Sequence changes in a minibinder against a YdhG-like protein

The target was a YdhG-like domain-containing protein from the Terrabacteria group.

Target sequence: MATKSKNDSAAVEAYLATLPQNEQDALESLRRLIKETVPQVEERISYGTTVMFSLGHDLVGFVSQKKHLSFFTASPKLAAAMKDEITKTHKVSGATIHFTPDNPLPTPLVEKIIKARLSENKASRRLNNGLEA

Starting minibinder sequence: SIRDQAKAIVEAYKDLEPSNQFMQELQDKLHILAALIEDLEEAEGGGEPSEEDVEKYRAALQELEDFLEGQENDPVRDELLEKIRAALQ

This is the structural model for those sequences.
Amino acid sequence: MATKSKNDSAAVEAYLATLPQNEQDALESLRRLIKETVPQVEERISYGTTVMFSLGHDLVGFVSQKKHLSFFTASPKLAAAMKDEITKTHKVSGATIHFTPDNPLPTPLVEKIIKARLSENKASRRLNNGLEA
Amino acid sequence: SIRDQAKAIVEAYKDLEPSNQFMQELQDKLHILAALIEDLEEAEGGGEPSEEDVEKYRAALQELEDFLEGQENDPVRDELLEKIRAALQ
Repeated sequence: MATKSKNDSAAVEAYLATLPQNEQDALESLRRLIKETVPQVEERISYGTTVMFSLGHDLVGFVSQKKHLSFFTASPKLAAAMKDEITKTHKVSGATIHFTPDNPLPTPLVEKIIKARLSENKASRRLNNGLEA
Repeated sequence: SIRDQAKAIVEAYKDLEPSNQFMQELQDKLHILAALIEDLEEAEGGGEPSEEDVEKYRAALQELEDFLEGQENDPVRDELLEKIRAALQ
């Protein structure tokens, strides 16, 4: 089953280049971590200026906002389950974690979220394969 | 306002129980949209969205419209498309 690739690293790089240097550095670090965690991940610009990472499904994403950076888990249940851990250092809003260049997301936290999202995505593929098969 | 229309759309659909891959993917997108709306609204302080922010709401709804148009017919898809198209007019 072929999925149309939406990968557009050039668009992601262009978006990041428009940001202040400190935000650019922080988001490049996060982008690198995501791509290292999921080497086959596709990245694109979605929702206007949101950088979305997907592997068949949307996994995680990030965007620069006026007062902070946002990391999207795309799963309020996952964010709620990890809320006590996250709120020790960062604000959670629904399915989103707010952070700043001066208070980046810890590497283990990001990896844990991505792996949980991959598990959720795997369950969704089972549903799709049942419909397709 | 387009903010109010976007909020109404998200609140009407974000809590639907996903029963298939389409509904799960829709739920993920609605939660991303809900988060974007919350962030924009916080900066707006309850006032009118700036022209820049109006464009962000429109872009987000357009992305959701494009996703839905690519899906097979479904009552939720069709109903949501109607609401999004009305908001984008």

The structures and binding changes described here were predicted by a computational model, not observed in experiments.

1. The first design made the change Q21Y in the binder's second helix, where the glutamine hydrogen-bonded to target H57 and lay against target N128. The variant was predicted to be about as good a binder as the parent sequence and was not kept. The tyrosine still met N128 but lost H57, suggesting that this hydrogen bond was replaceable.

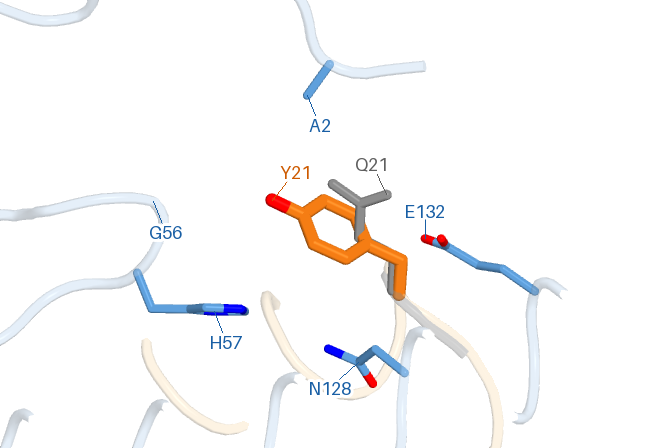
Q21Y near target H57 and N128, with the old binder laid onto the new pose, the old side chain gray, the new one orange and target residues blue. These views use one predicted model apiece and draw its polar contacts as dashes; the text follows the consensus of the predictions, so the two can differ.

2. Next came Q21N, E42L and A60R. Binder Q21 touched target H57 and N128, E42 grazed target H68 and K91, and A60, in the third helix, rested on target Y47. Compared with the parent sequence, the predicted outcome was a wash, and nothing carried forward. The shorter N21 made only faint contacts, and L42 had no steady partner. R60 hydrogen-bonded to the backbone of target Y47, but binder E63 lost its salt bridge to target R44, so gains and losses may have cancelled.

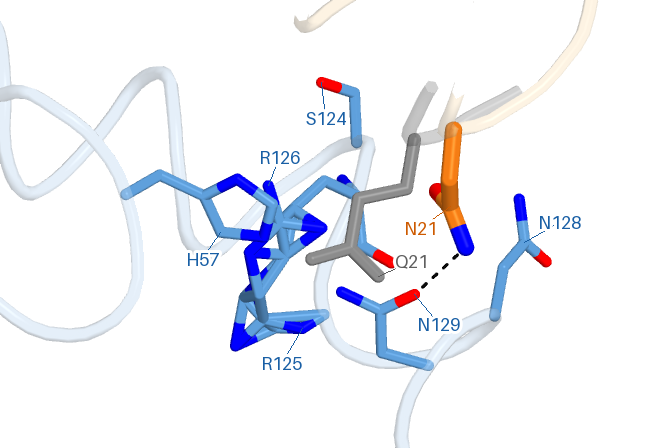
Q21N with target H57, R125, N128 and N129.

3. This design paired K29E with L40Y. Binder K29 lay against target Y47 and formed a salt bridge with target D58, close to the like-charged target R44, while L40 brushed target Q65. In the model, the variant performed on par with the parent sequence, which stayed. The pose shifted, E29 hydrogen-bonded to Y47 and Y40 settled against Q65. Binder D28 lost its salt bridge to target R117, and the interface seemed to have traded some contacts for others.

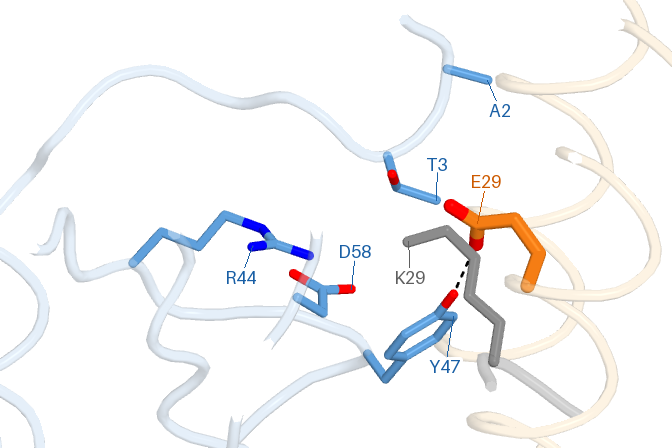
K29E with target R44, Y47 and D58.

4. The change Q21M again replaced the glutamine that bonded to target H57. The predicted hold was neither tighter nor looser, and the glutamine stayed. Methionine lay along target R125 and N128, where its flexible chain may have made up for the missing hydrogen bond.

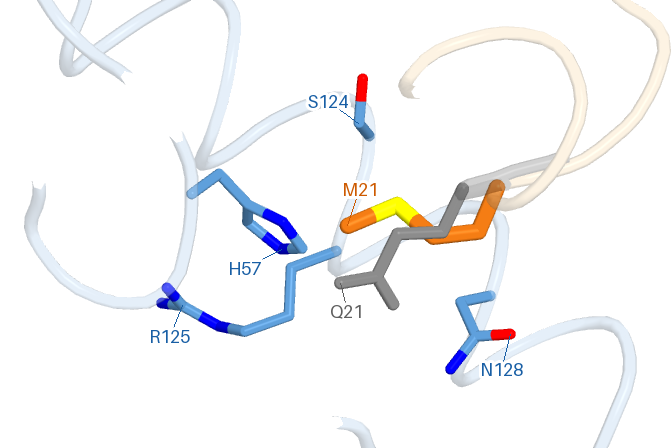
Q21M with target H57, S124, R125 and N128.

5. The binder was altered by I32L, E42T and A43D. Its I32 sat against target Y47, M52 and A74, while E42 skimmed target H68 and K91, and A43 skimmed target K66. The modelled grip remained about the same, and the changes were dropped. In a shifted pose, L32 exchanged A74 for target F72, and T42 and D43 made only light contacts. A similarly sized hydrophobic residue apparently served this nonpolar patch about as well.

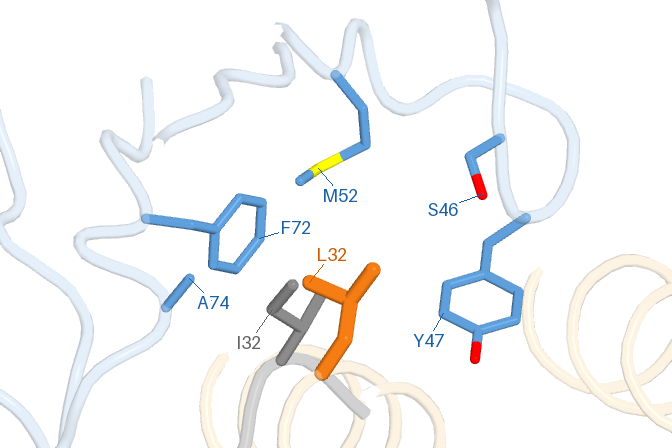
I32L with target Y47, M52, F72 and A74.

6. L40Y was then made alone, replacing the second-helix leucine that scarcely reached target Q65. Introduced into the parent sequence, it produced a predicted gain in binding and was carried forward. The tyrosine lay against Q65, probably because its broad ring spanned a gap that leucine could not. In design 3, K29E may therefore have offset this benefit.

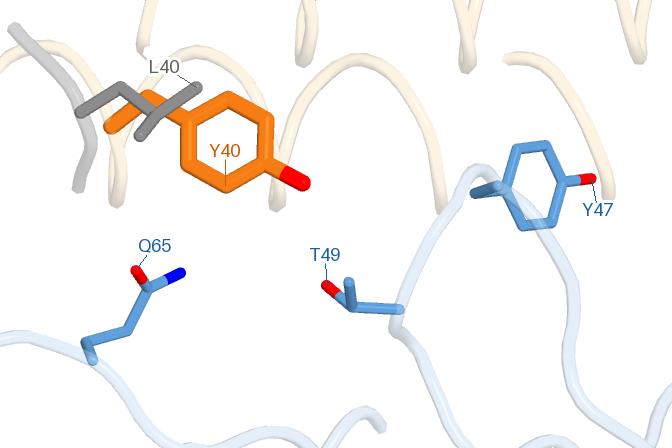
L40Y with target Y47, T49 and Q65.

7. D39G removed the neighbouring side chain, which touched target Q65 and hydrogen-bonded to target S70 and H98. The variant was predicted to be a better binder and became the parent sequence. Glycine only grazed Q65, and binder Y40 lost its contact there, while farther along the helix Q21 gained target N128 and E25 bonded to target H57. Stripping water from the aspartate may have cost more than its hydrogen bonds repaid, or its removal may have let the helix settle differently.

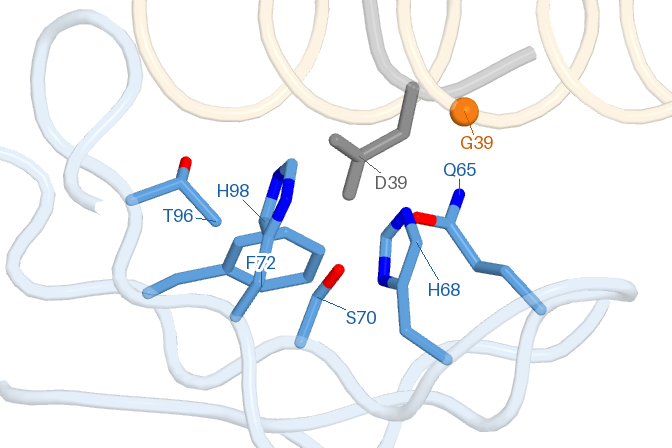
D39G with target Q65, S70 and H98.

8. H31M, I32L and A43I came together. Binder H31 rested on target P76, I32 on target Y47, M52, F72 and A74, and A43 on target K66. The computed outcome was a large loss, so the parent sequence stood. M31 kept P76 and added A74, L32 lost A74, and I43 stayed on K66, while binder Q21 and E25 lost their hydrogen bonds to target H57. Since I32L had been tolerated in design 5, the other changes or the new context probably contributed.

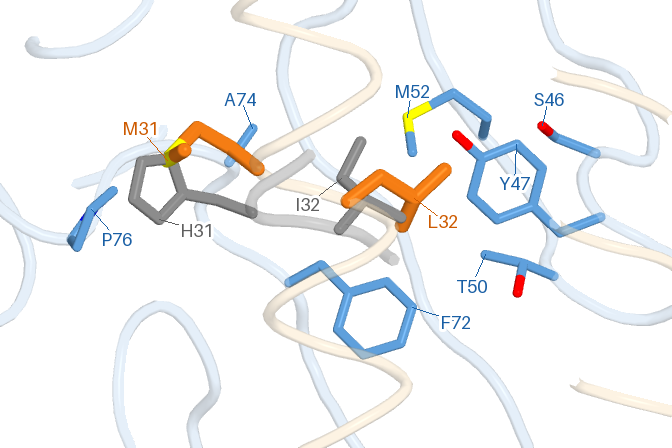
I32L and H31M with target Y47, M52, F72, A74 and P76.

9. The next design combined Q24D, I32V and G39D. Binder Q24 touched target S124, I32 filled the nonpolar patch, and G39 hardly met target Q65. The variant was predicted to perform worse than the parent sequence and was set aside. D24 formed a salt bridge with target R126 and D39 bonded again to target S70, but V32 lost target M52 and F72. Valine was plausibly too short, and undoing the favourable D39G probably added to the cost.

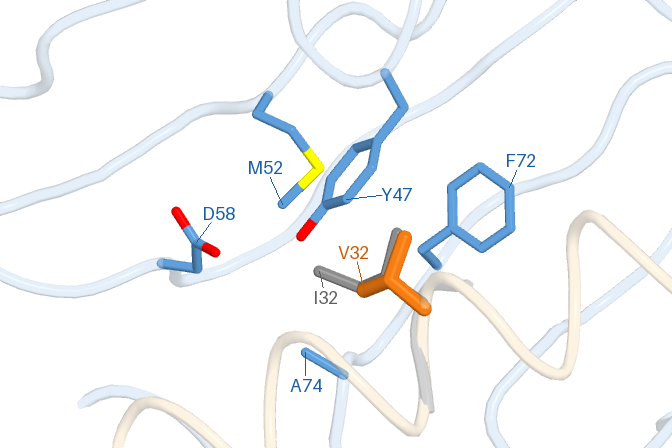
I32V with target Y47, M52, F72 and A74.

10. Here the changes were N20M, at a loop residue that brushed target L127 and N128, and I32F, at the isoleucine on the nonpolar patch. The predicted hold was far looser, and neither was kept. M20 remained marginal, whereas F32 retained the patch and also reached target D58 and V60, and binder A35 lost target T96. The ring may have wedged the helix away despite its wider reach, although its effect was not isolated.

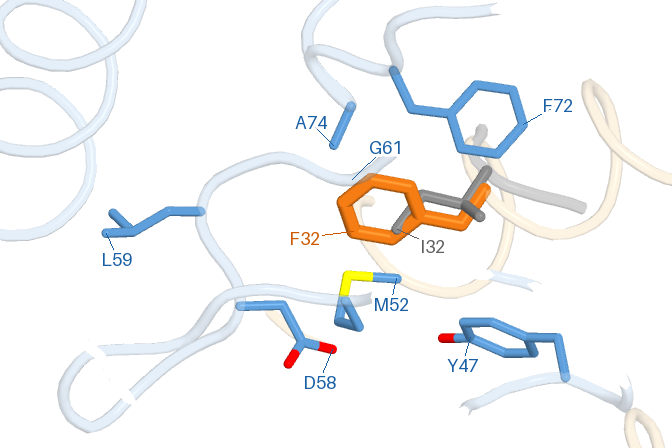
I32F with target Y47, M52, D58, F72 and A74.

11. The binder was altered by D28G and D74S. Its D28, in the second helix, touched target A74 and formed a salt bridge with target R117, while its loop residue D74 had no steady partner. The modelled grip tightened greatly, and both changes entered the parent sequence. G28 just skimmed target A74, and binder S74 made no lasting contact. Binder Q21, Q27 and H31 gained contacts with target S124, P76 and A95, respectively. Removing a charged group beside a nonpolar surface may have seated the helix better, though a contribution from D74S could not be excluded.

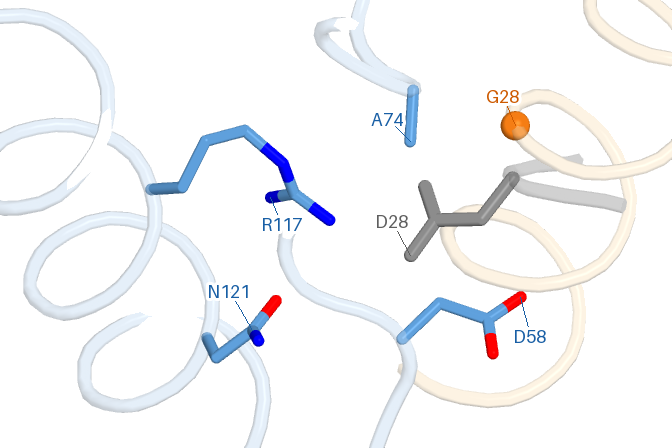
D28G with target D58, A74, R117 and N121.

12. H31Y, L33Y and D66A followed. Binder H31 lay against target P76 and A95, while L33 and D66 had no stable contact with the target. In the prediction, the variant performed on par with the parent sequence and was not adopted. Y31 kept the histidine's partners and added target G94, and the other two positions stayed uninvolved. Either ring seemed able to cover this surface.

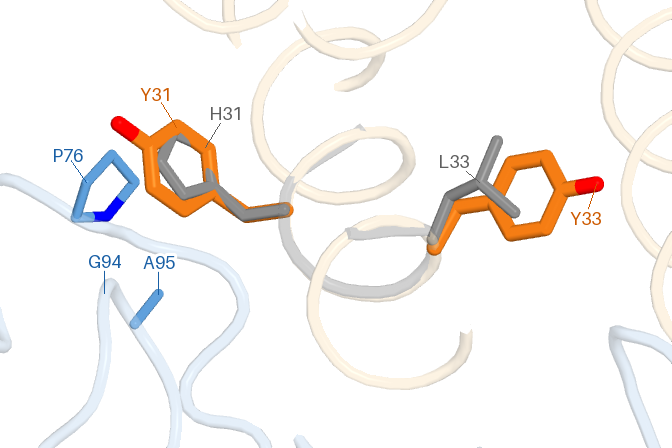
H31Y and L33Y with target P76, G94 and A95.

13. This design carried S19M, Q24N and E42W. The old contacts were all light: S19 with target L127, Q24 with target R117, E120, N121 and S124, and E42 with target K67. Together the changes produced a predicted loss in binding and were discarded. W42 lay against target K66 and K67, but M19 lost touch, N24 only grazed S124, and binder E63 lost a hydrogen bond to the backbone of target Y47. The contacts did not single out a cause.

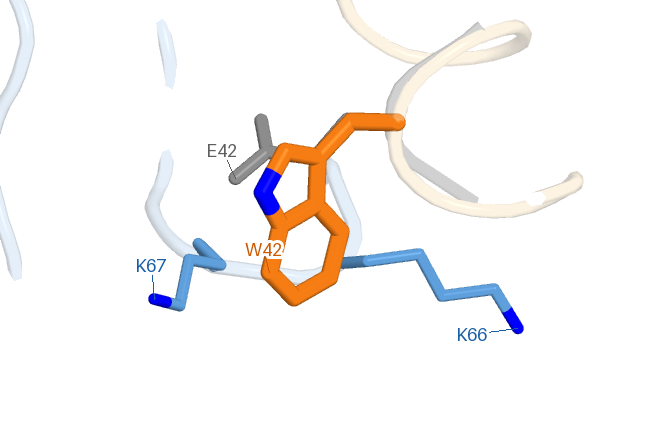
E42W with target K66 and K67.

14. L36I was paired with E42K. Binder L36 sat against target Y47 and F72, and E42 lay at the edge of target K67. The variant was predicted to be a worse binder than the parent sequence, which was retained. I36 lost F72, binder A35 lost target F72 and T96, and K42 found no steady partner. Isoleucine's branching near the backbone may have fitted the aromatic surface poorly, and nearby target lysines may have repelled K42.

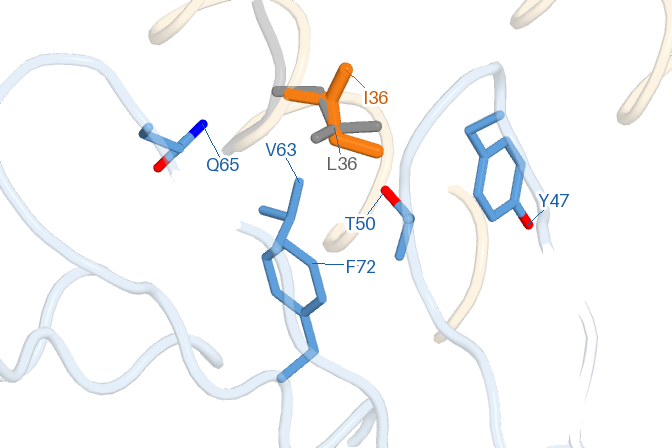
L36I with target Y47, T50, Q65 and F72.

15. L30I, A35G and K56I came next. Binder A35 touched target F72 and T96 and bonded through its backbone to target Q65, while L30 and the third-helix K56 had no steady partners. The predicted outcome was a gain, and all three joined the parent sequence. I30 stayed out of contact, G35 touched only lightly, and I56 met target T49. Binder Y40 hydrogen-bonded to T49 and regained Q65, which now bonded to the backbone of binder L36. A closer fit at G35 and the new contact at I56 could each have helped.

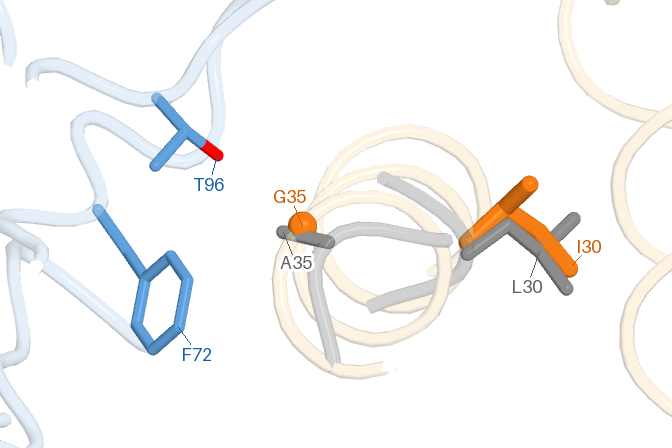
A35G and L30I with target F72 and T96.

16. E63W replaced a third-helix glutamate that formed a salt bridge with target R44, hydrogen-bonded to target S46 and touched target Y47. In the model, the variant performed on par with the parent sequence and was not kept. Tryptophan bonded to S46 and lay against S46 and Y47, perhaps compensating for the lost salt bridge and for binder Y40 and I56 losing target T49.

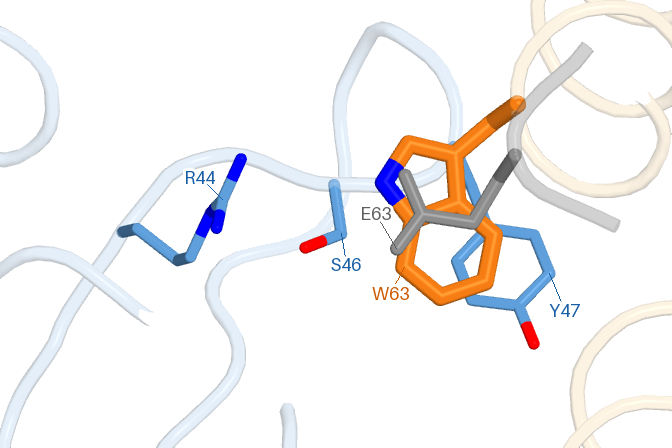
E63W with target R44, S46 and Y47.

The best overall was design 15, which carried D28G, L30I, A35G, D39G, L40Y, K56I and D74S. It was predicted to bind far better than the starting design, and its interface was modelled with confidence.

Final sequence: SIRDQAKAIVEAYKDLEPSNQFMQELQGKIHILAGLIEGYEEAEGGGEPSEEDVEIYRAALQELEDFLEGQENSPVRDELLEKIRAALQ

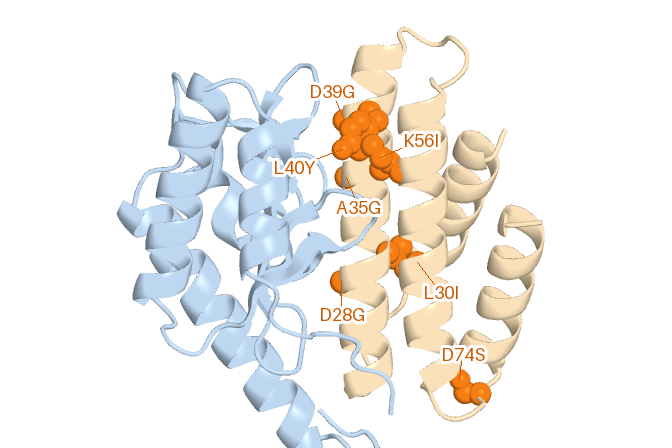
The final complex, with the target pale blue, the binder pale orange and side chains that differ from the start as orange spheres.

The predictions favoured a binder whose second helix laid medium-sized hydrophobic side chains on the target's nonpolar patch, with I32 against target Y47, M52, F72 and A74, and L36 against Y47 and F72. Around these they favoured glycine at binder positions 28, 35 and 39, even at the price of a salt bridge or hydrogen bonds, although only D39G was tested alone and glycine generally makes helices less stable. Farther out, the preferred binder had Y40 against target Q65 and T49, I56 against target T49, a ring at position 31 against target P76, and probably K29 paired with target D58. Binder positions 21 and 63 tolerated quite different side chains.

The predictions argued against aspartate at binder position 39 and probably at 28. With less certainty, because these changes came with others, they also argued against valine or phenylalanine at 32, isoleucine at 36, lysine or tryptophan at 42, and the combination of H31M, I32L and A43I. On this target, a well-fitted helix appeared to matter more for predicted binding than extra bulk or extra polar bonds at the centre of the interface.